# Redesigning a minibinder for an archaeal HIT domain protein

The target is a HIT domain-containing protein from Candidatus Marsarchaeota group 2.

Target sequence: MKNLWAPWRMVYVESWSESPNGCFLCDAAGNPSREKLVLERNPHALAILNLYPYNPGHLLVAPVRHVDDFSLLGEEESVGLYRTLLKWIGQVKSRLKPDGLNVGVNIGVAGGAGLPQHLHIHVVPRWRGDTDFMPIVASTKVMPELLESTYQKLTQDS

Starting binder: SSDFEEMLLYVMILSKEYSQMLILGEFDGKAYLFSEYNGYEYIVEVKNVEDVKKAVEEFRKEAGI

This is the structural model for those sequences.
């Protein structure tokens, strides 16, 4: 049932109406800022903190280019995307110290991504005793006050 | 770990090859592969790339894809 993702999807739909061409990631990649929760923008990839995370520290890693399939990326883009992904997995582990981690890829319409034409990878931290939550199929939990603290932890120089 | 990173690389390769949702999770020092298709869910512990490849093949067979 598509409504399994409704709270998460509603947030992305509203963002689409304000974003260029309805793509929040393209807007963030073209005009990166702290206010958009951009953690890194490099030539090939964007890392961005999810505005409505499943858990604290839920972030997205995406190619800068607006593509809906990994097969459309060139070799340098793929390597750049993967290196950026590993970097932010490492930052989540070292700065947030979760008990576990889920990384989900190729989560298009079935995964309720809300960005149907812009491929992205989810990095979702896990803590013992959090909800019995599969990263993509569970209800989204909104934690707005944690976003500012989380952003600082992930981006703060030691 | 290097095993987790190597498995993640193959999860991305296989997700690209099959255009399939794949989730690699790590908890309590163990890794697992999760996928879902049309309500069919599949979760298995994986320790290396060969486990990932086998798990994806088994999931696709069970899901009819």
């Amino acid at each position: 049932m598509k409504n399994l993702w409704a709270p998460w999807r509603m947030v992305y739909v509203e963002s689409w109406s304000e974003s260029p061409n309805g793509c929040f990631l393209c807007d963030a990649a073209g005009n990166p800022s702290r206010e958009k929760l951009v953690l890194e923008r490099n030539p090939h990839a964007l890392a961005i903190l999810n505005l409505y995370p499943y858990n604290p520290g839920h972030l997205l890693v995406a190619p800068v280019r607006h593509v809906d399939d990994f097969s459309l990326l060139g070799e340098e883009e793929s390597v750049g995307l993967y290196r950026t992904l590993l970097k932010w997995i490492g930052q989540v582990k070292s700065r947030l110290k979760p008990d576990g981690l889920n990384v989900g890829v190729n989560i298009g319409v079935a995964g309720g991504a809300g960005l149907p034409q812009h491929l992205h990878i989810h990095v979702v931290p896990r803590w013992r005793g959090d909800t019995d939550f599969m990263p993509i199929v569970a209800s989204t939990k909104v934690m707005p006050e944690l976003l500012e603290s989380t952003y600082q932890k992930l981006t703060q120089d030691s | 770990s290097s095993d987790f990173e190597e498995m993640l690389l193959y999860v991305m390769i296989l997700s690209k090859e099959y255009s399939q949702m794949l989730i690699l999770g790590e908890f309590d020092g163990k890794a697992y592969l999760f996928s879902e298709y049309n309500g069919y869910e599949y979760i298995v512990e994986v320790k290396n790339v060969e486990d990932v490849k086998k798990a994806v093949e088994e999931f696709r067979k069970e899901a009819g894809i």

Every structure and outcome here is a computational prediction, with no assay behind it.

## Step 1: D28K

What does D28K do to affinity for the target?

Result: It is predicted to lower it. Binder D28 sits in a loop and forms a salt bridge with target R128. Lysine loses that bridge and only grazes target D99. Putting a positive charge beside an arginine probably accounts for the drop. The starting binder remains the parent sequence, the best design so far.

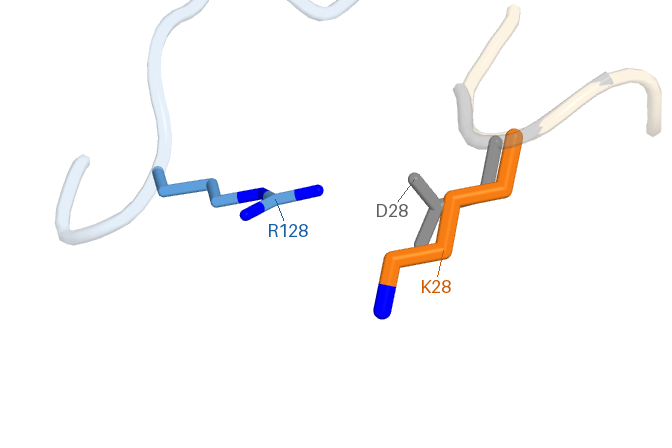
D28K beside target R128, with the old side chain in gray, the new one in orange and the target's residues in blue. Only one of the repeated predictions is pictured each time, with dashes for its possible hydrogen bonds; only those that persist from model to model count as bonds in the text.

## Step 2: L9Y

Should we expect L9Y to boost binding?

Result: No, expect no change. L9, on the binder's first helix, rests against target Y82, while tyrosine finds no lasting partner. That contact appears to be dispensable, and the parent sequence keeps L9.

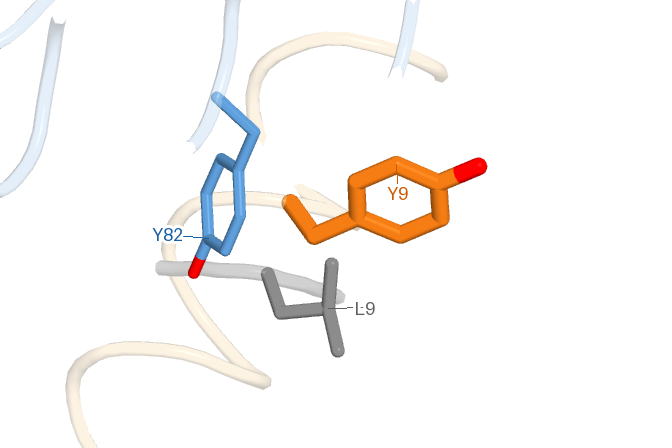
L9Y with target Y82.

## Step 3: F27W

Is F27W positive, negative or null for affinity?

Result: Positive, most likely. F27, on the binder's first strand, lies against target D99, G100, R126, W127 and R128. Tryptophan keeps these neighbors except W127, so the gain does not come from new partners. Its broader ring may cover the glycine and the flanking arginines better. F27W joins the parent sequence.

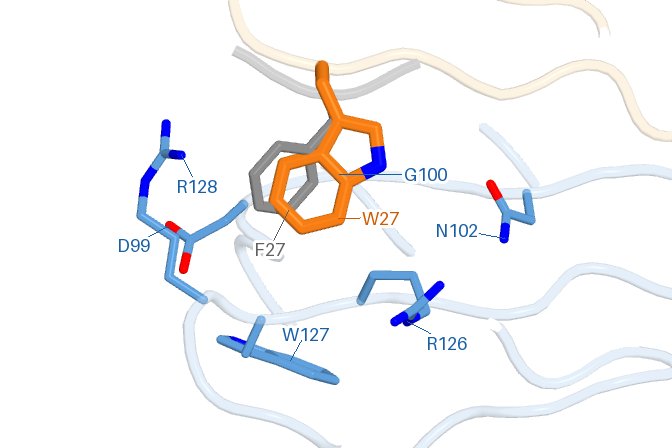
F27W among target D99, G100, N102, R126, W127 and R128.

## Step 4: S15L/Q20L/G25S

Is binding impaired by S15L/Q20L/G25S?

Result: Yes, severely, according to the prediction. In the parent sequence, helix residue S15 and loop residue Q20 both hydrogen-bond to target N106, and strand residue G25 brushes target L101 and N102. The variant cannot be placed reliably on the target. Leucine lacks serine's hydroxyl and needs more room, which may matter at position 15, but the substitutions cannot be separated here. None is kept.

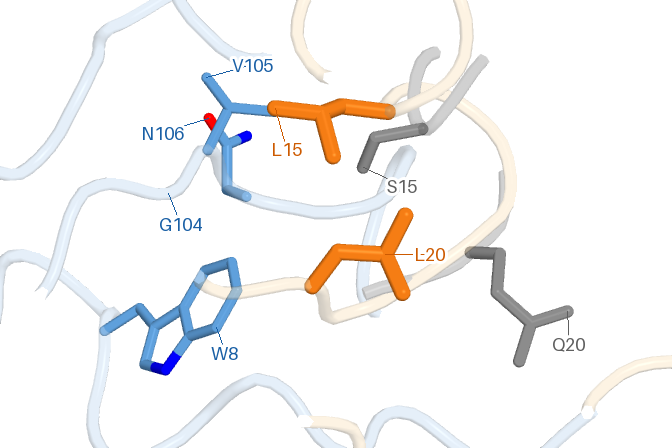
S15L and Q20L near target W8, G104, V105 and N106.

## Step 5: L22Q/I23V/L24S

Suppose we are deciding whether to order L22Q/I23V/L24S. Does it bind better or worse than the parent sequence?

Result: Much worse; predicted binding drops steeply. These binder residues run alongside a target strand: L22 lightly meets target V103 through V105, I23 contacts N102 and I107, and the backbone of L24 pairs with V103. No dependable binding arrangement emerges for the variant. Making this stretch smaller and more polar plausibly undermines the strand pairing or the binder's own core. The parent sequence stands.

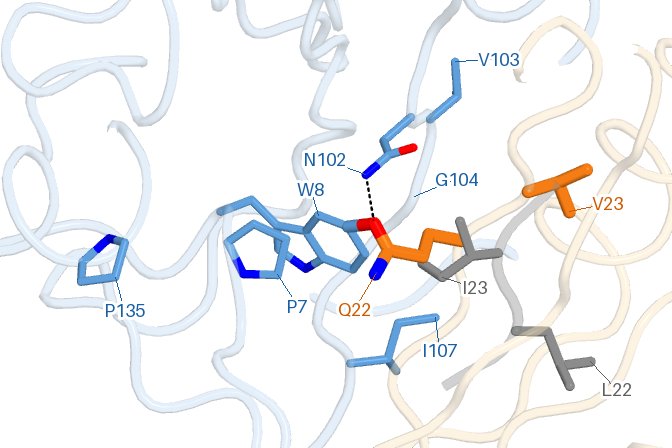
I23V and L22Q with target P7, W8, N102, V103, G104, I107 and P135.

## Step 6: L22I

Were the binder to carry L22I, how would it fare?

Result: Likely worse than the parent sequence. Both side chains make only marginal contact with target V103 through V105. Elsewhere, binder S15 loses a hydrogen bond to target N106, and binder K16 loses contact with V105 and L119. Isoleucine branches closer to the backbone, which may disturb how the binder's helix sits against its strand. L22 stays.

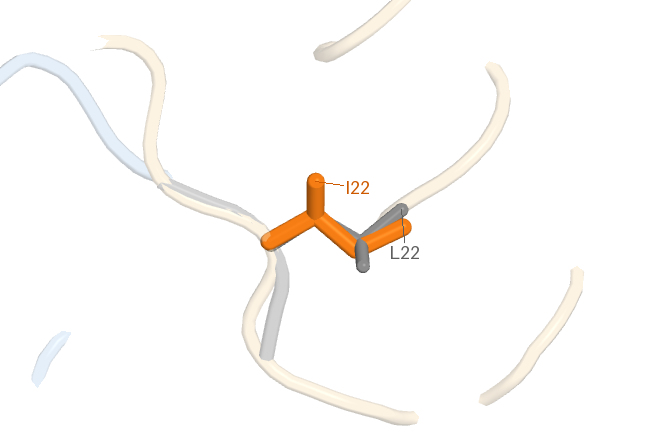
L22I, with no target residue close enough to be drawn.

## Step 7: E5I/K16R/L22A

What does E5I/K16R/L22A do to affinity?

Result: It is predicted to lower it sharply. On the binder's helix, E5 has a backbone hydrogen bond to target Y82 and touches L86, while K16 bonds to the backbone of target D68 and lies against F70, V105 and L119. The variant has no trustworthy modelled complex. Alanine could leave a cavity at strand position 22, and arginine may fit poorly in the lysine's site, but neither is tested alone. All are discarded.

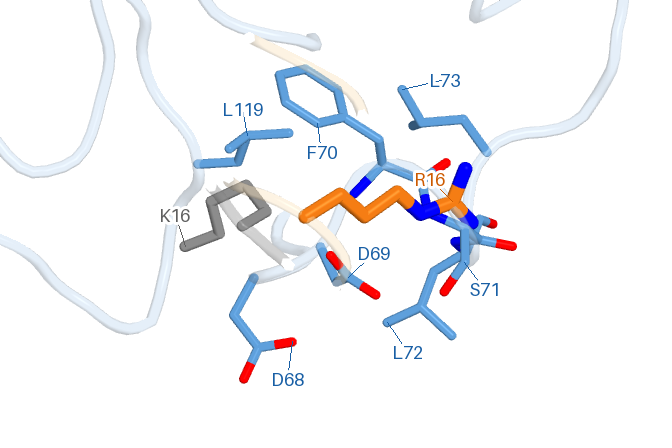
K16R, laid onto the earlier design's pose, with target D68, D69, F70, S71, L72, L73 and L119.

## Step 8: I23M/L24M/E26K

Should we expect I23M/L24M/E26K to boost binding?

Result: No, expect a large decline. The binder strand keeps its backbone bonds from positions 24 and 26 to target V103 and L101, and M23 even adds contacts with V103, G104 and I136. However, E26K removes the salt bridge to target K93 and puts a like charge in its place. That is a plausible cause, though the flexible methionines may also contribute. The parent sequence is unchanged.

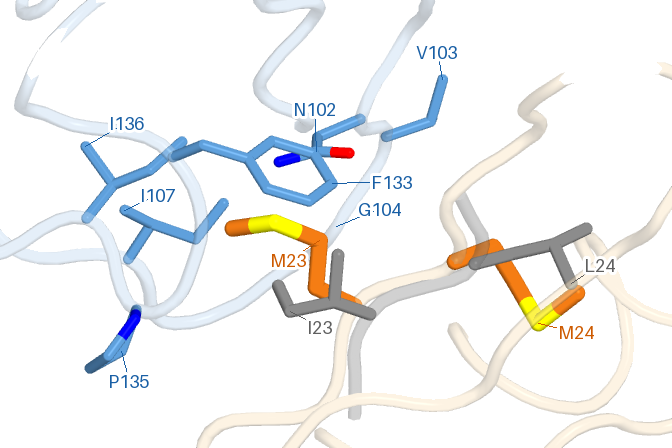
I23M and L24M with target N102, V103, G104, I107, F133, P135 and I136.

## Step 9: D28K

With W27 now next door, is D28K positive, negative or null for affinity?

Result: Strongly negative, most likely. As in step 1, the binder loop gives up its salt bridge to target R128 for a glancing contact with D99. The penalty is larger this time, for reasons the contacts do not reveal. D28 is retained.

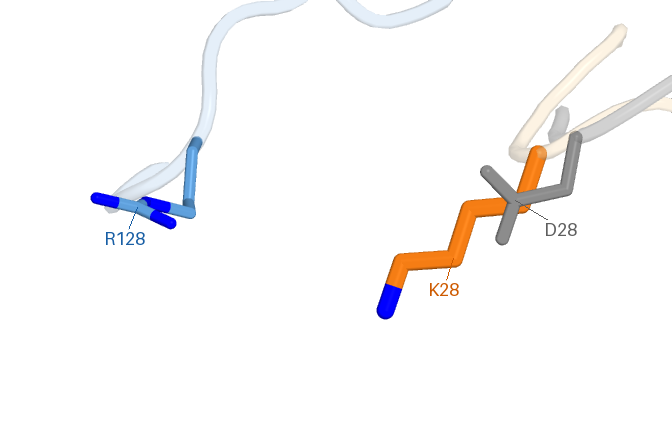
D28K beside target R128.

## Step 10: D28H

Is binding impaired by D28H?

Result: Yes, it is predicted to be impaired. Histidine still reaches target R128, but a hydrogen bond replaces the salt bridge. Together with the lysine results, this suggests that the negative charge matters, and a largely neutral polar side chain cannot fully replace it. The parent sequence keeps D28.

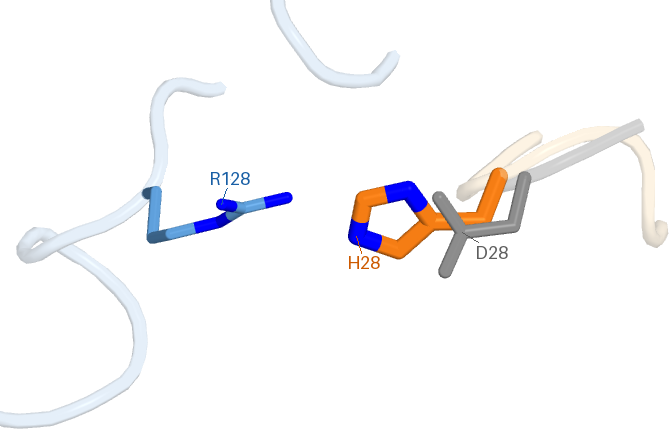
D28H beside target R128.

## Step 11: L22F

If we order L22F, should it bind better or worse than the parent sequence?

Result: Better; predicted binding improves. Like leucine, phenylalanine only skims target V103 through V105. Binder S15 loses a hydrogen bond to target N106, as it did with L22I, so that loss alone is unlikely to explain step 6. The contacts do not explain this gain either, although the ring might fill space within the binder and steady the strand. L22F is carried forward.

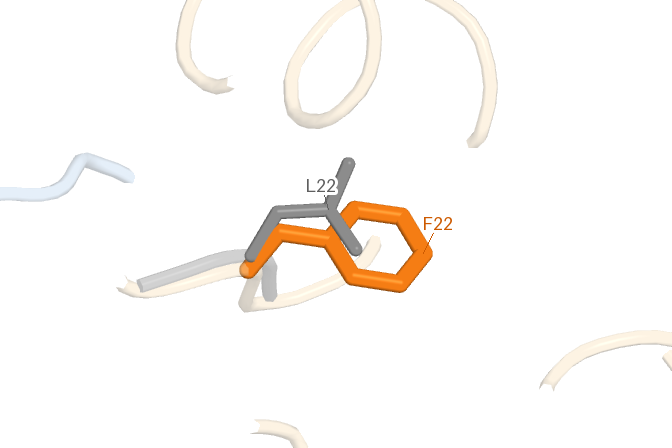
L22F, with no target residue near enough to appear.

## Step 12: E26R/D28P/E36A

How would the binder fare with E26R/D28P/E36A?

Result: Likely far worse than the parent sequence. The salt bridges to target K93 and R128 both disappear, although R26 keeps the backbone bond to L101. On the binder's second strand, A36 loses the glutamate's contact with target I136. The binder also moves: its K16 trades target D68 and V105 for L73 and S78, and its M12 leaves L85. Losing the acids that face positive target residues is the likeliest explanation, but it is not isolated here. The variant is dropped.

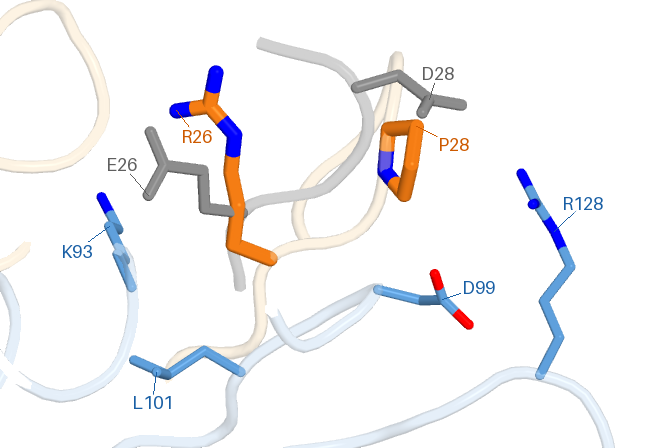
E26R and D28P with target K93, D99, L101 and R128.

## Step 13: E5N

What does E5N do to affinity?

Result: It leaves predicted affinity about the same. Asparagine preserves the backbone hydrogen bond to target Y82 and the contact with L86, while binder K16 picks up a contact with target D69. This helix position does not seem to need a charge. The parent sequence keeps E5.

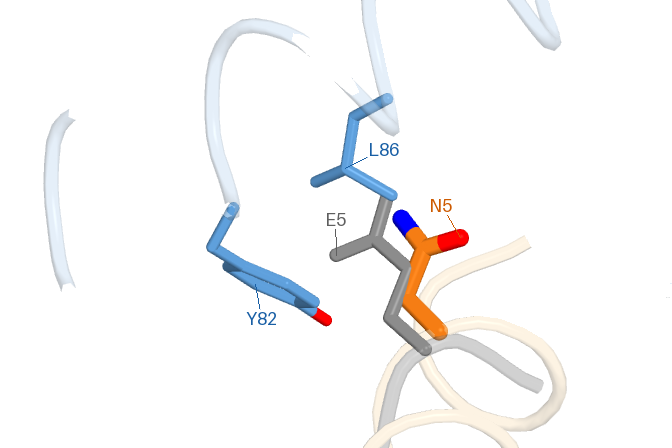
E5N with target Y82 and L86.

## Step 14: V11I/S19R/Q20F

Should we expect V11I/S19R/Q20F to boost binding?

Result: Yes, a boost is likely. In the binder's loop, S19 hardly reaches target N106, whereas R19 forms a salt bridge with D69, bonds to the backbone of D68 and leans on V109. F20 preserves the backbone hydrogen bond to N106. On the helix, I11 just reaches target V105, where valine had no regular contact.

The binder settles into a new position. Its F4, M12 and S15 gain contacts with target V103, L81 and F70, respectively, while M12 leaves L85, and S15 and K16 lose their bonds to N106 and D68. Arginine's reach and charge suit the acidic target loop, but the credit belongs to the set. All three substitutions enter the parent sequence.

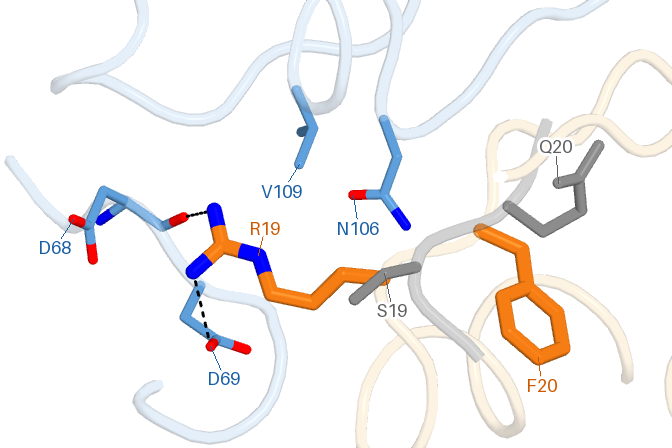
S19R and Q20F with target D68, D69, N106 and V109.

## Step 15: G25S

Is G25S positive, negative or null for affinity?

Result: Null, most likely. Serine adds a hydrogen bond from the binder strand to target N102, which glycine only brushes. Binder R19 gains contact with target D69, while binder Y18 loses its backbone bond to N106, so the changes may cancel. This tolerance hints that G25S was not the main problem in step 4, although the parent sequence has since changed. G25 stays.

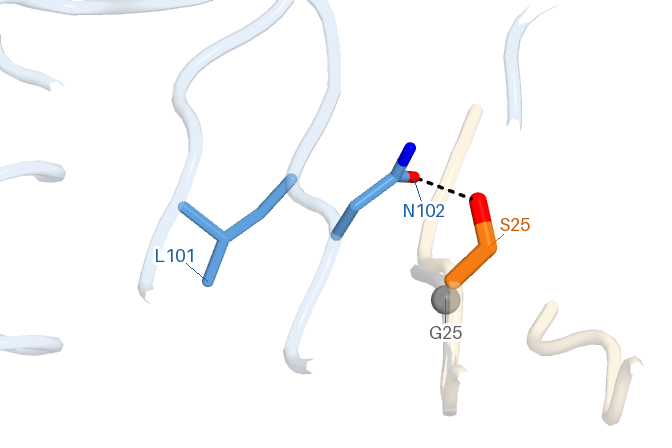
G25S with target L101 and N102.

## Step 16: E36F

Is binding impaired by E36F?

Result: No, it is predicted to be preserved. In the binder's current position, neither side chain at this second-strand site holds a consistent contact with the target. Binder Y18 again loses its bond to target N106, with no evident cost. The ring seems to have little to engage, and it is not adopted.

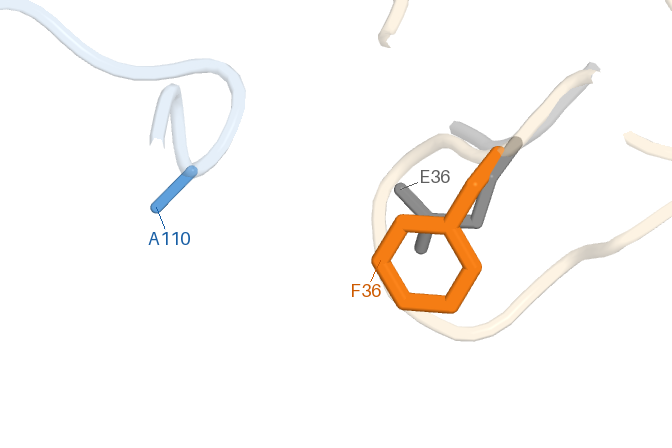
E36F near target A110.

## Step 17: F34L

Thinking of ordering F34L, should we expect better or worse binding than from the parent sequence?

Result: Much worse; predicted binding falls a long way. F34, on the binder's second strand, sits against target W8, while leucine meets target L4 and W5 instead. The binder repositions: its M21 and I23 gain contacts with target W8 and W5, its M12 trades L81 for L85, and its K16 loses hydrogen bonds to L73 and S78. The aromatic pairing with W8 probably helps hold the whole arrangement in place. F34 remains.

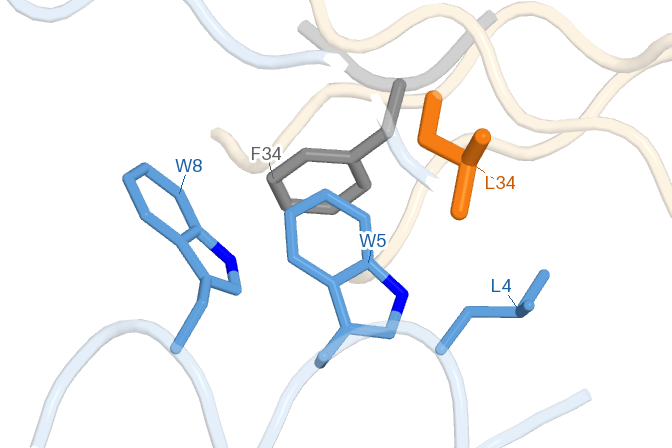
F34L with target L4, W5 and W8.

## Step 18: E36M

Were the binder to carry E36M, how would it fare?

Result: Likely on par with the parent sequence. Methionine reaches target A110, giving this strand position a contact that glutamate lacks. Meanwhile, binder Y18 and R19 lose hydrogen bonds to target N106 and D68. As with E36F, a hydrophobic side chain here seems to bring no net benefit, so E36 stays.

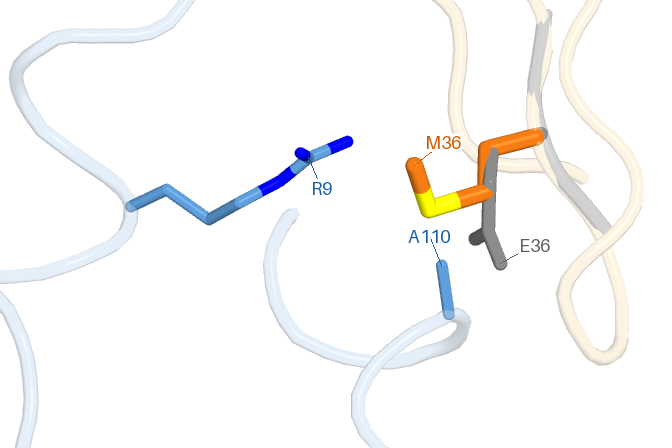
E36M with target R9 and A110.

## Step 19: E5L/F20W/E36L

What does E5L/F20W/E36L do to affinity?

Result: It is predicted to lower it greatly. Binder L5 keeps the contacts with target Y82 and L86, and L36 remains unengaged, but W20 loses the loop's backbone bond to target N106. The binder is displaced, pulling its M12 from target L81 and its K16 from F70 and L73. Because positions 5 and 36 tolerate other substitutions, the bulkier tryptophan is the leading suspect, though it is never tested alone. The variant is set aside.

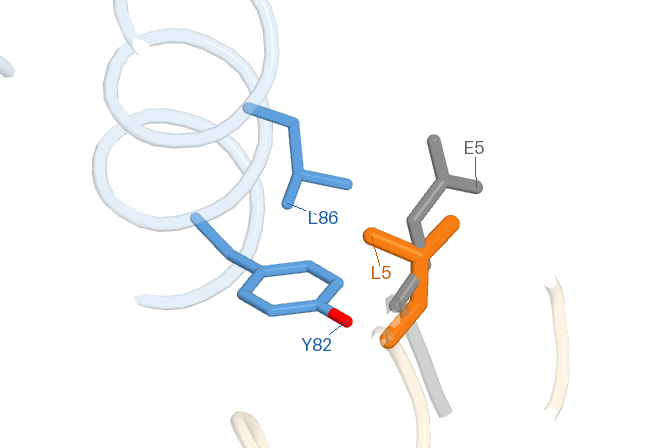
E5L with target Y82 and L86.

## The best design

The best design comes from step 14 and carries V11I/S19R/Q20F/L22F/F27W. It is predicted to bind far better than the starting binder, and its interface is modelled with confidence.

Final sequence: SSDFEEMLLYIMILSKEYRFMFILGEWDGKAYLFSEYNGYEYIVEVKNVEDVKKAVEEFRKEAGI

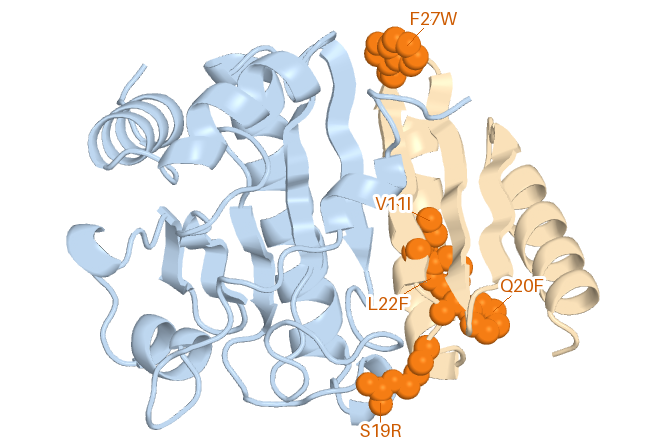
The final complex, with the target in pale blue, the binder in pale orange and the side chains that differ from the start as orange spheres.

## What this target wants from a binder

The predictions favor a strand paired with the target's own, with binder positions 22, 24 and 26 making backbone bonds to target V105, V103 and L101. The best design keeps positions 22 through 24 hydrophobic. At 22, phenylalanine beats leucine and isoleucine does worse, despite little direct side-chain contact with the target.

They also favor complementary charges: binder D28 against target R128, E26 against K93, and R19 against D69. The evidence is strongest for D28, since positions 26 and 19 change only alongside others. Aromatic rings suit position 27, where tryptophan lies against target G100 and R128, and position 34, where phenylalanine meets target W8.

On the binder's helix, F4, L8 and M12 cover a hydrophobic target surface that includes F70, L81, Y82, L85 and V103, while K16 bonds to L73 and S78. None of these is tested alone. Binder positions 5, 9, 25 and 36 accept the single substitutions tried, without predicted gain.

The predictions argue against removing the acids at 26 and 28, replacing F34 with leucine, or making the paired strand smaller and more polar. More tentatively, they disfavor tryptophan at 20. An extra contact is not enough to justify a substitution, because it can come with losses elsewhere in the interface.